The surface covered by this nanobody lies on the ribonuclease P protein component from Phycisphaerae. It includes a helix bearing two phenylalanines, a beta strand rich in arginine and lysine, and part of the neighbouring sheet.

The target sequence: MLFSRKARLTSKDDFARMFSEGTRKKSGPLLVYRRENELDRARLGLSVPKRVGNAVVRNLIKRRCREAFRALQHDLPGLDIMVTVRFHSPLPMESYKKLIVDGISK

The starting nanobody: QVQLQESGGGLVQAGGSLRLSCAASEHISDDDVMGWFRQAPGKEREFVAAIDLADGFRYYADSVKGRFTISRDNAKRTQYLQMSSLKPEDTAVYYCAAVRPGSSSSPGGSKKYWGQGTQVTVSS

Predicted structure:
Amino acid sequence: MLFSRKARLTSKDDFARMFSEGTRKKSGPLLVYRRENELDRARLGLSVPKRVGNAVVRNLIKRRCREAFRALQHDLPGLDIMVTVRFHSPLPMESYKKLIVDGISK
Amino acid sequence: QVQLQESGGGLVQAGGSLRLSCAASEHISDDDVMGWFRQAPGKEREFVAAIDLADGFRYYADSVKGRFTISRDNAKRTQYLQMSSLKPEDTAVYYCAAVRPGSSSSPGGSKKYWGQGTQVTVSS
Repeated sequence: MLFSRKARLTSKDDFARMFSEGTRKKSGPLLVYRRENELDRARLGLSVPKRVGNAVVRNLIKRRCREAFRALQHDLPGLDIMVTVRFHSPLPMESYKKLIVDGISK
Repeated sequence: QVQLQESGGGLVQAGGSLRLSCAASEHISDDDVMGWFRQAPGKEREFVAAIDLADGFRYYADSVKGRFTISRDNAKRTQYLQMSSLKPEDTAVYYCAAVRPGSSSSPGGSKKYWGQGTQVTVSS
């Protein structure tokens, strides 16, 4: 489930927090920012910029990341997880699952 | 270690323009976020603008939106804050900042870097 129309950092509070707290993590081709939310469920925000590939490649990455998140969601607390994707060749869903878990770990 | 150095501050009349520059001591990665904060005397430091280098999106505080533009050069060592239609309320020390993401094996997350600041004074 996406909480942002563009699946990117969207709040000025997120940017201010990133500069003050340093909470963004690199996990392979993923840049992962997490924050606690006020909900009883996790949410995924996803940004796959045009330089990552053509529309087919970007849509494939988006689908696999969403599938990976759905496989994790039951076991996650109330976190907003924002993922920005760097240039890479698309990976299996299972790889994105491991990368997201790594990116949200403390 | 990234070191950041601001320049371009000064005294300007209301309605005027200034361009601030921020030079980095080393190449800035496409993984980084670059930004500007400002602090007026007796006030807390506040966010002004940022550019997320990973996806190219730019963000602005409401108070400066439409008047300020953040950008960087193709060499990826310098970012700019173009300030137009300046108001006395924009008077502050302006700080360049950068956030580099942490590694998955590093406790504590991202590394952050701050410049020394440059004074901008807008006279009425």

Residues are numbered sequentially along each chain, without an antibody scheme. All structures and outcomes here are predictions and may not reflect real binding.

At the start, the binder's Val33, Phe37, Phe47, Ala50 and Val99 gathered around target Phe15 and Phe19. Its Asp31 formed salt bridges with target Lys26 and Arg86, and its Asp52 with target Arg24, while CDR3 hydrogen-bonded along the target's backbone. Each mutant was compared with its parent sequence, the best design up to that point.

The sequence containing D55F+V99S+G108N was predicted to bind more loosely. In CDR2, Phe55 traded a hydrogen bond to target Ser47 for packing around target Leu31, Tyr33 and Met82, and nearby Ala54 lost its bond to target Arg51. In CDR3, the smaller Ser99 no longer reached target Met18.

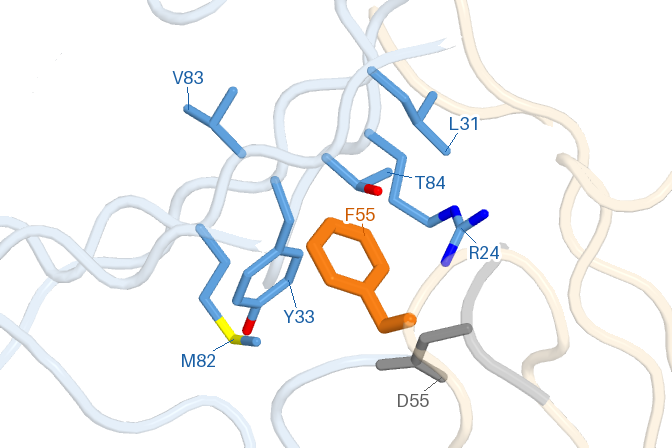
D55F near target Leu31, Tyr33 and Met82, with the old binder overlaid on the new pose, the old side chain gray, the new one orange and the target's residues blue. These views use one predicted model apiece and draw its polar contacts as dashes; some don't hold up in repeat predictions, and the text doesn't count them.

Our model estimated that A97Y+P101W greatly diminished binding. In CDR3, Ala97 had rested against target Phe19, and Pro101 against the target's basic strand. The large rings may not have fitted, but the mutant could not be placed reliably enough to tell.

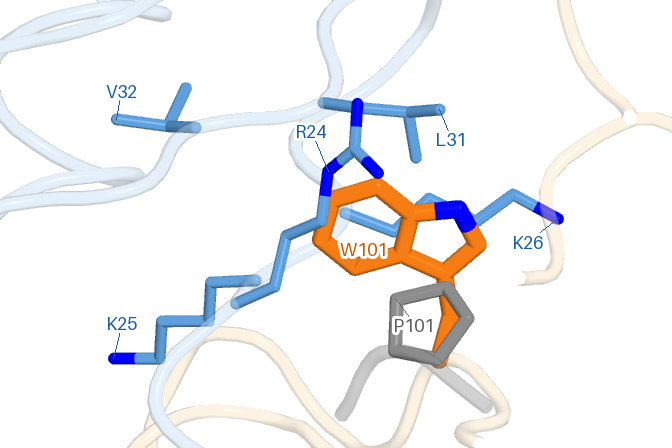
P101W overlaid on the parent's pose, beside target Arg24, Lys26 and Leu31.

Set against the parent sequence, D52Y+F57Y bound more weakly in the model. Tyr52 reached target Phe15 and Met18, and Tyr57 met target Thr10. The added CDR2 packing apparently did not repay the loss of Asp52's salt bridge to target Arg24.

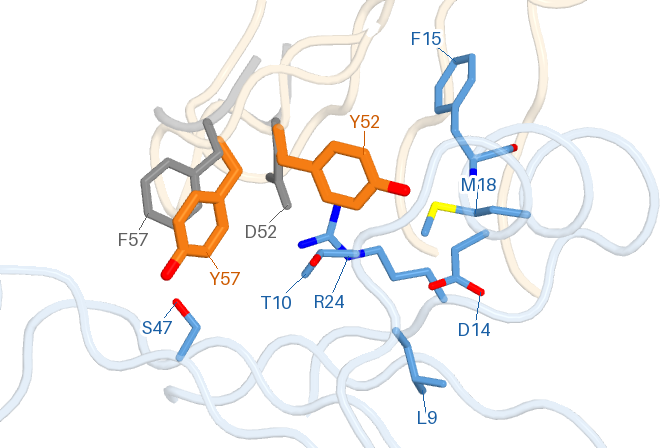
D52Y+F57Y with target Thr10, Phe15, Met18 and Arg24.

Once D31E+A98I was introduced, predicted binding was about as tight as before. The longer Glu31 in CDR1 kept the negative charge and both salt bridges, while binder position 98 had little to do with the target either way.

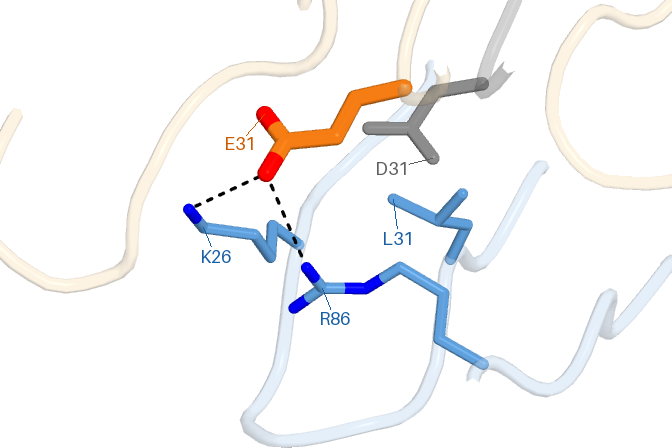
D31E with target Lys26, Leu31 and Arg86.

Within the binder, D31W+D55S decreased the expected affinity. Trp31 gave up the salt bridges and found no lasting contact in their place. Ser55 still lay against target Pro49 but lacked the hydrogen bond to target Ser47, so either mutation could have contributed.

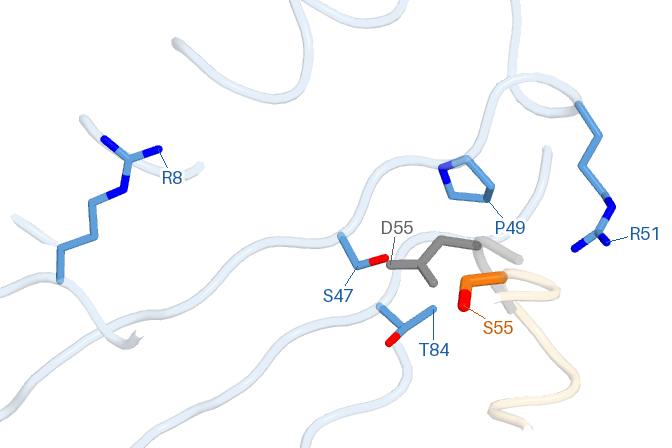
D55S with target Ser47 and Pro49.

For G102M+K112Y, computed binding was on par with the parent's. Met102 preserved glycine's main-chain bonds to target Arg24 and Lys26, which need no side chain. It also leaned on target Lys25, and Tyr112 spread over target Phe19 to Glu21, without evident net benefit.

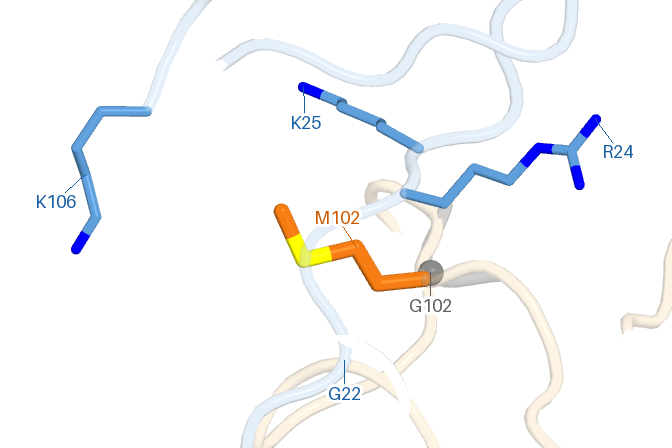
G102M with target Arg24 and Lys25.

The mutant carrying D52L+A98S+S110T was predicted to hold the target more loosely. Leu52 touched target Thr84 but, being uncharged, could not form the salt bridge to target Arg24. In CDR3, the branched Thr110 lost serine's hydrogen bonds to target Gly22.

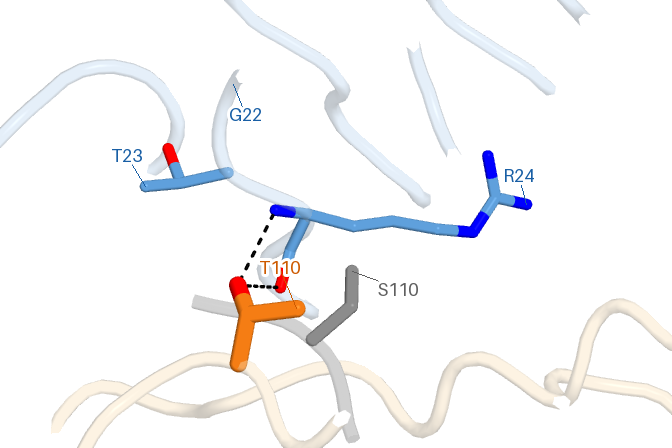
S110T with target Gly22, Thr23 and Arg24.

By our model's estimate, A50Y+F57M+A98R left binding about the same. Ala50 had sat against target Phe15, whereas Tyr50 bonded to that residue's backbone and packed against target Phe19, perhaps an even trade. The other two new residues made no consistent contact.

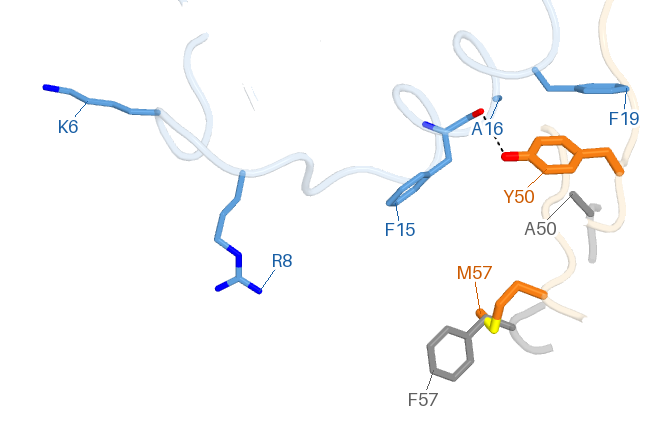
A50Y+F57M with target Lys6, Phe15 and Phe19.

Compared with the parent, D55N+G102E bound tighter in the model and became the new parent sequence. Asn55 kept the hydrogen bond to target Ser47, which phenylalanine and serine had lost, and added packing against target Thr84. Glu102 retained the main-chain bonds and lay against target Lys25. Its charge may have suited this basic strand, although no salt bridge appeared.

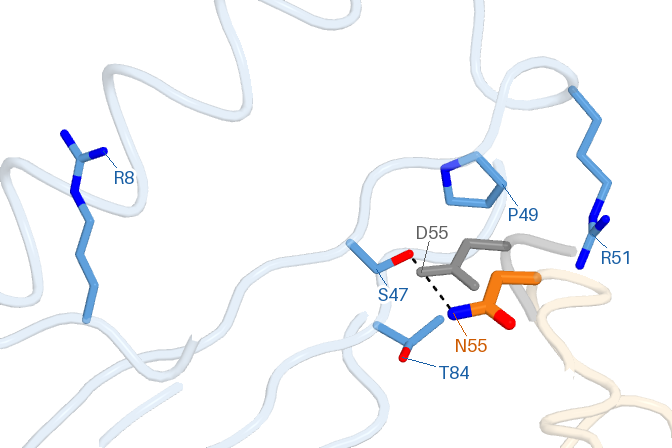
D55N with target Ser47, Pro49 and Thr84.

With D32H+E102S introduced, the nanobody became a far weaker predicted binder. Asp32 in CDR1 had only grazed target Arg24, while Glu102 had run along the same strand. Removing two acids near a basic surface may have been costly, but there was no trustworthy complex to inspect.

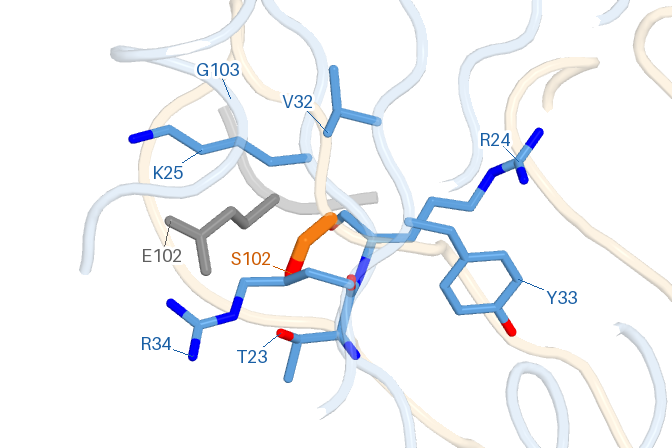
E102S overlaid on the parent's pose, beside target Arg24 and Lys25.

The V99Q+P107K change increased the binder's modelled affinity and was carried forward. Like valine, Gln99 packed against target Phe19 and Tyr33, but it also hydrogen-bonded to that tyrosine and to the backbone of target Gly22. Lys107 made no stable contact, which suggests, without proving, that the glutamine's amide mattered more.

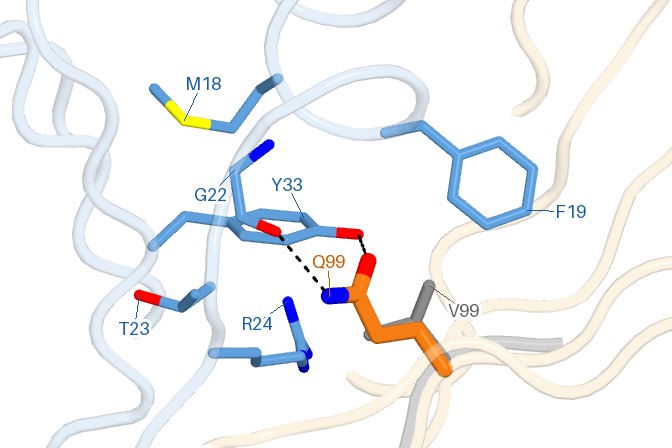
V99Q with target Phe19, Gly22 and Tyr33.

For D31Y+A54Q, predicted binding was much weaker than the parent's. Gln54 gained a hydrogen bond to target Arg51, but Tyr31 lost the salt bridges to target Lys26 and Arg86. As with tryptophan earlier, an aromatic ring at this binder position found no steady partner.

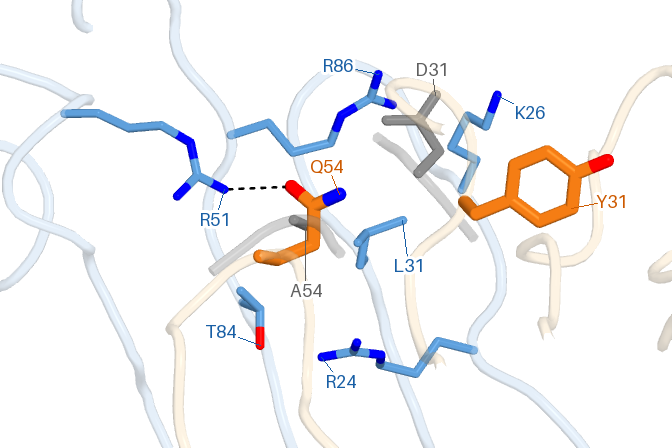
D31Y+A54Q with target Lys26, Arg51 and Arg86.

The sequence containing A50G+D52I was expected to bind more loosely. Gly50 lacked the methyl group that had touched both target phenylalanines. Ile52 packed against target Phe15 and Met18 but forfeited the salt bridge to target Arg24 and a hydrogen bond to target Thr84.

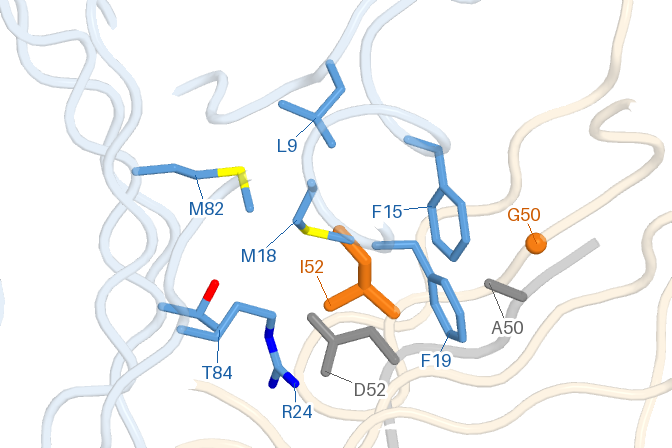
A50G+D52I with target Phe15, Phe19, Arg24 and Thr84.

Our model estimated that M34L+F57N+E102S boosted binding, and this mutant became the parent sequence. The mutated residues' own contacts did not explain why: Leu34 and Asn57 were at most marginal to the interface, and Ser102 kept the existing main-chain bonds. Elsewhere in CDR3, Ser110 gained a backbone bond to target Arg24, and Lys111 reached target Thr23. Serine was evidently acceptable at 102, so the earlier drop with D32H+E102S probably came from His32 or from that combination.

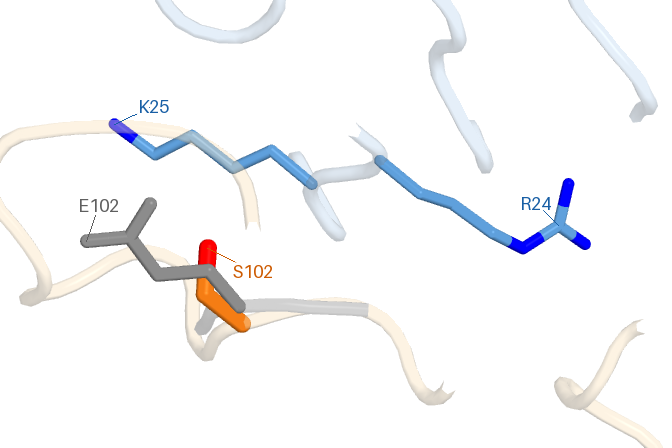
E102S with target Arg24 and Lys25.

Against this parent, G109R+K111F bound far more weakly in the model. Phe111 left target Thr23 for target Phe19, while Arg109 only brushed the surface. The binder shifted and its framework Phe37 lost hold of target Phe19, perhaps displaced by the new ring.

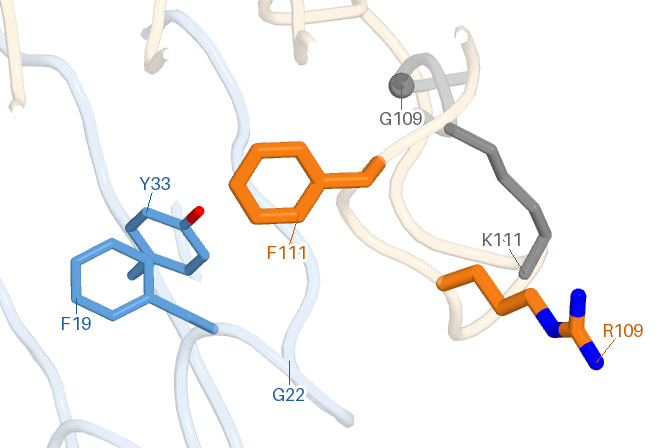
G109R+K111F near target Phe19, Gly22 and Tyr33, with the old binder overlaid on the new pose.

Once V33T+Q99V was introduced, predicted binding weakened. Thr33 in CDR1 added hydrogen bonds to target Arg24 and Tyr33, but Val99 could not make glutamine's bonds to target Gly22 and Tyr33. This again pointed to the value of an amide at 99.

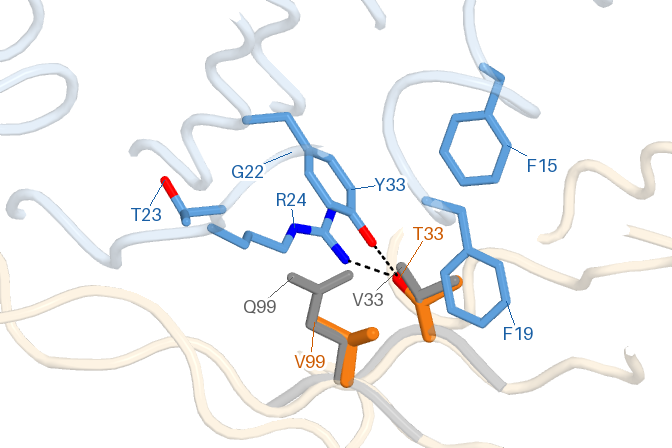
V33T+Q99V with target Phe19, Gly22, Arg24 and Tyr33.

The A54L+K107P+G108Y change lowered the computed affinity. Leu54 added packing against target Leu31 and Arg86, but Pro107 lost lysine's backbone bond to target Ser105, and Tyr108 found no partner. The binder's Ser104 and Ser106 also lost their bonds to the target strand, possibly because adding proline and removing glycine restricted the loop.

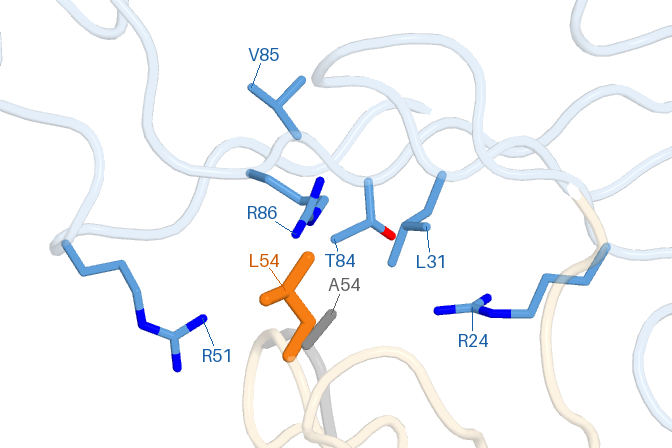
A54L with target Leu31, Arg51, Thr84 and Arg86.

For S102Y+S110T, modelled binding was weaker than the parent's. Tyr102 kept the main-chain bonds and packed against target Arg24 and Lys25. Thr110, however, exchanged its bonds to target Arg24 for one to target Gly22, and the binder's Ser104 and Ser106 again lost their bonds to the strand.

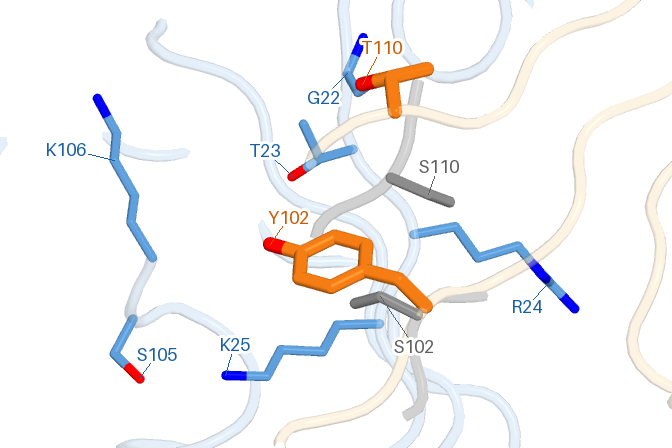
S102Y+S110T with target Gly22, Arg24 and Lys25.

The best design overall carried M34L+D55N+F57N+V99Q+G102S+P107K. It was predicted to bind far better than the starting nanobody, with a confidently modelled interface.

Its sequence: QVQLQESGGGLVQAGGSLRLSCAASEHISDDDVLGWFRQAPGKEREFVAAIDLANGNRYYADSVKGRFTISRDNAKRTQYLQMSSLKPEDTAVYYCAAQRPSSSSSKGGSKKYWGQGTQVTVSS

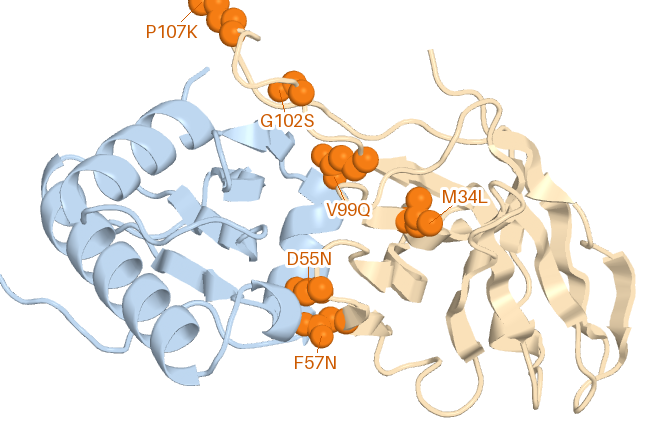
The final complex, with the target pale blue, the binder pale orange and the side chains that differ from the start as orange spheres.

For this target, the predictions favor acids facing its basic residues: aspartate or glutamate at binder position 31 for target Lys26 and Arg86, and aspartate at 52 for target Arg24. They favor hydrophobic cover for target Phe15 and Phe19, supplied by the binder's Val33, Phe37, Phe47, Ala50 and Tyr59. At binder positions 55 and 99 they prefer asparagine and glutamine, amides that both pack and hydrogen-bond. CDR3 holds the target strand largely through its backbone, with several side chains keeping those bonds at 102 and serine preferred to threonine at 110.

The predictions argue against aromatic or aliphatic replacements for the two acids, large rings at binder positions 97, 101 and 111, and changes that loosen CDR3's backbone bonds. Mutations always came in groups, so these preferences are inferences, but extra packing repeatedly failed to make up for lost salt bridges and hydrogen bonds.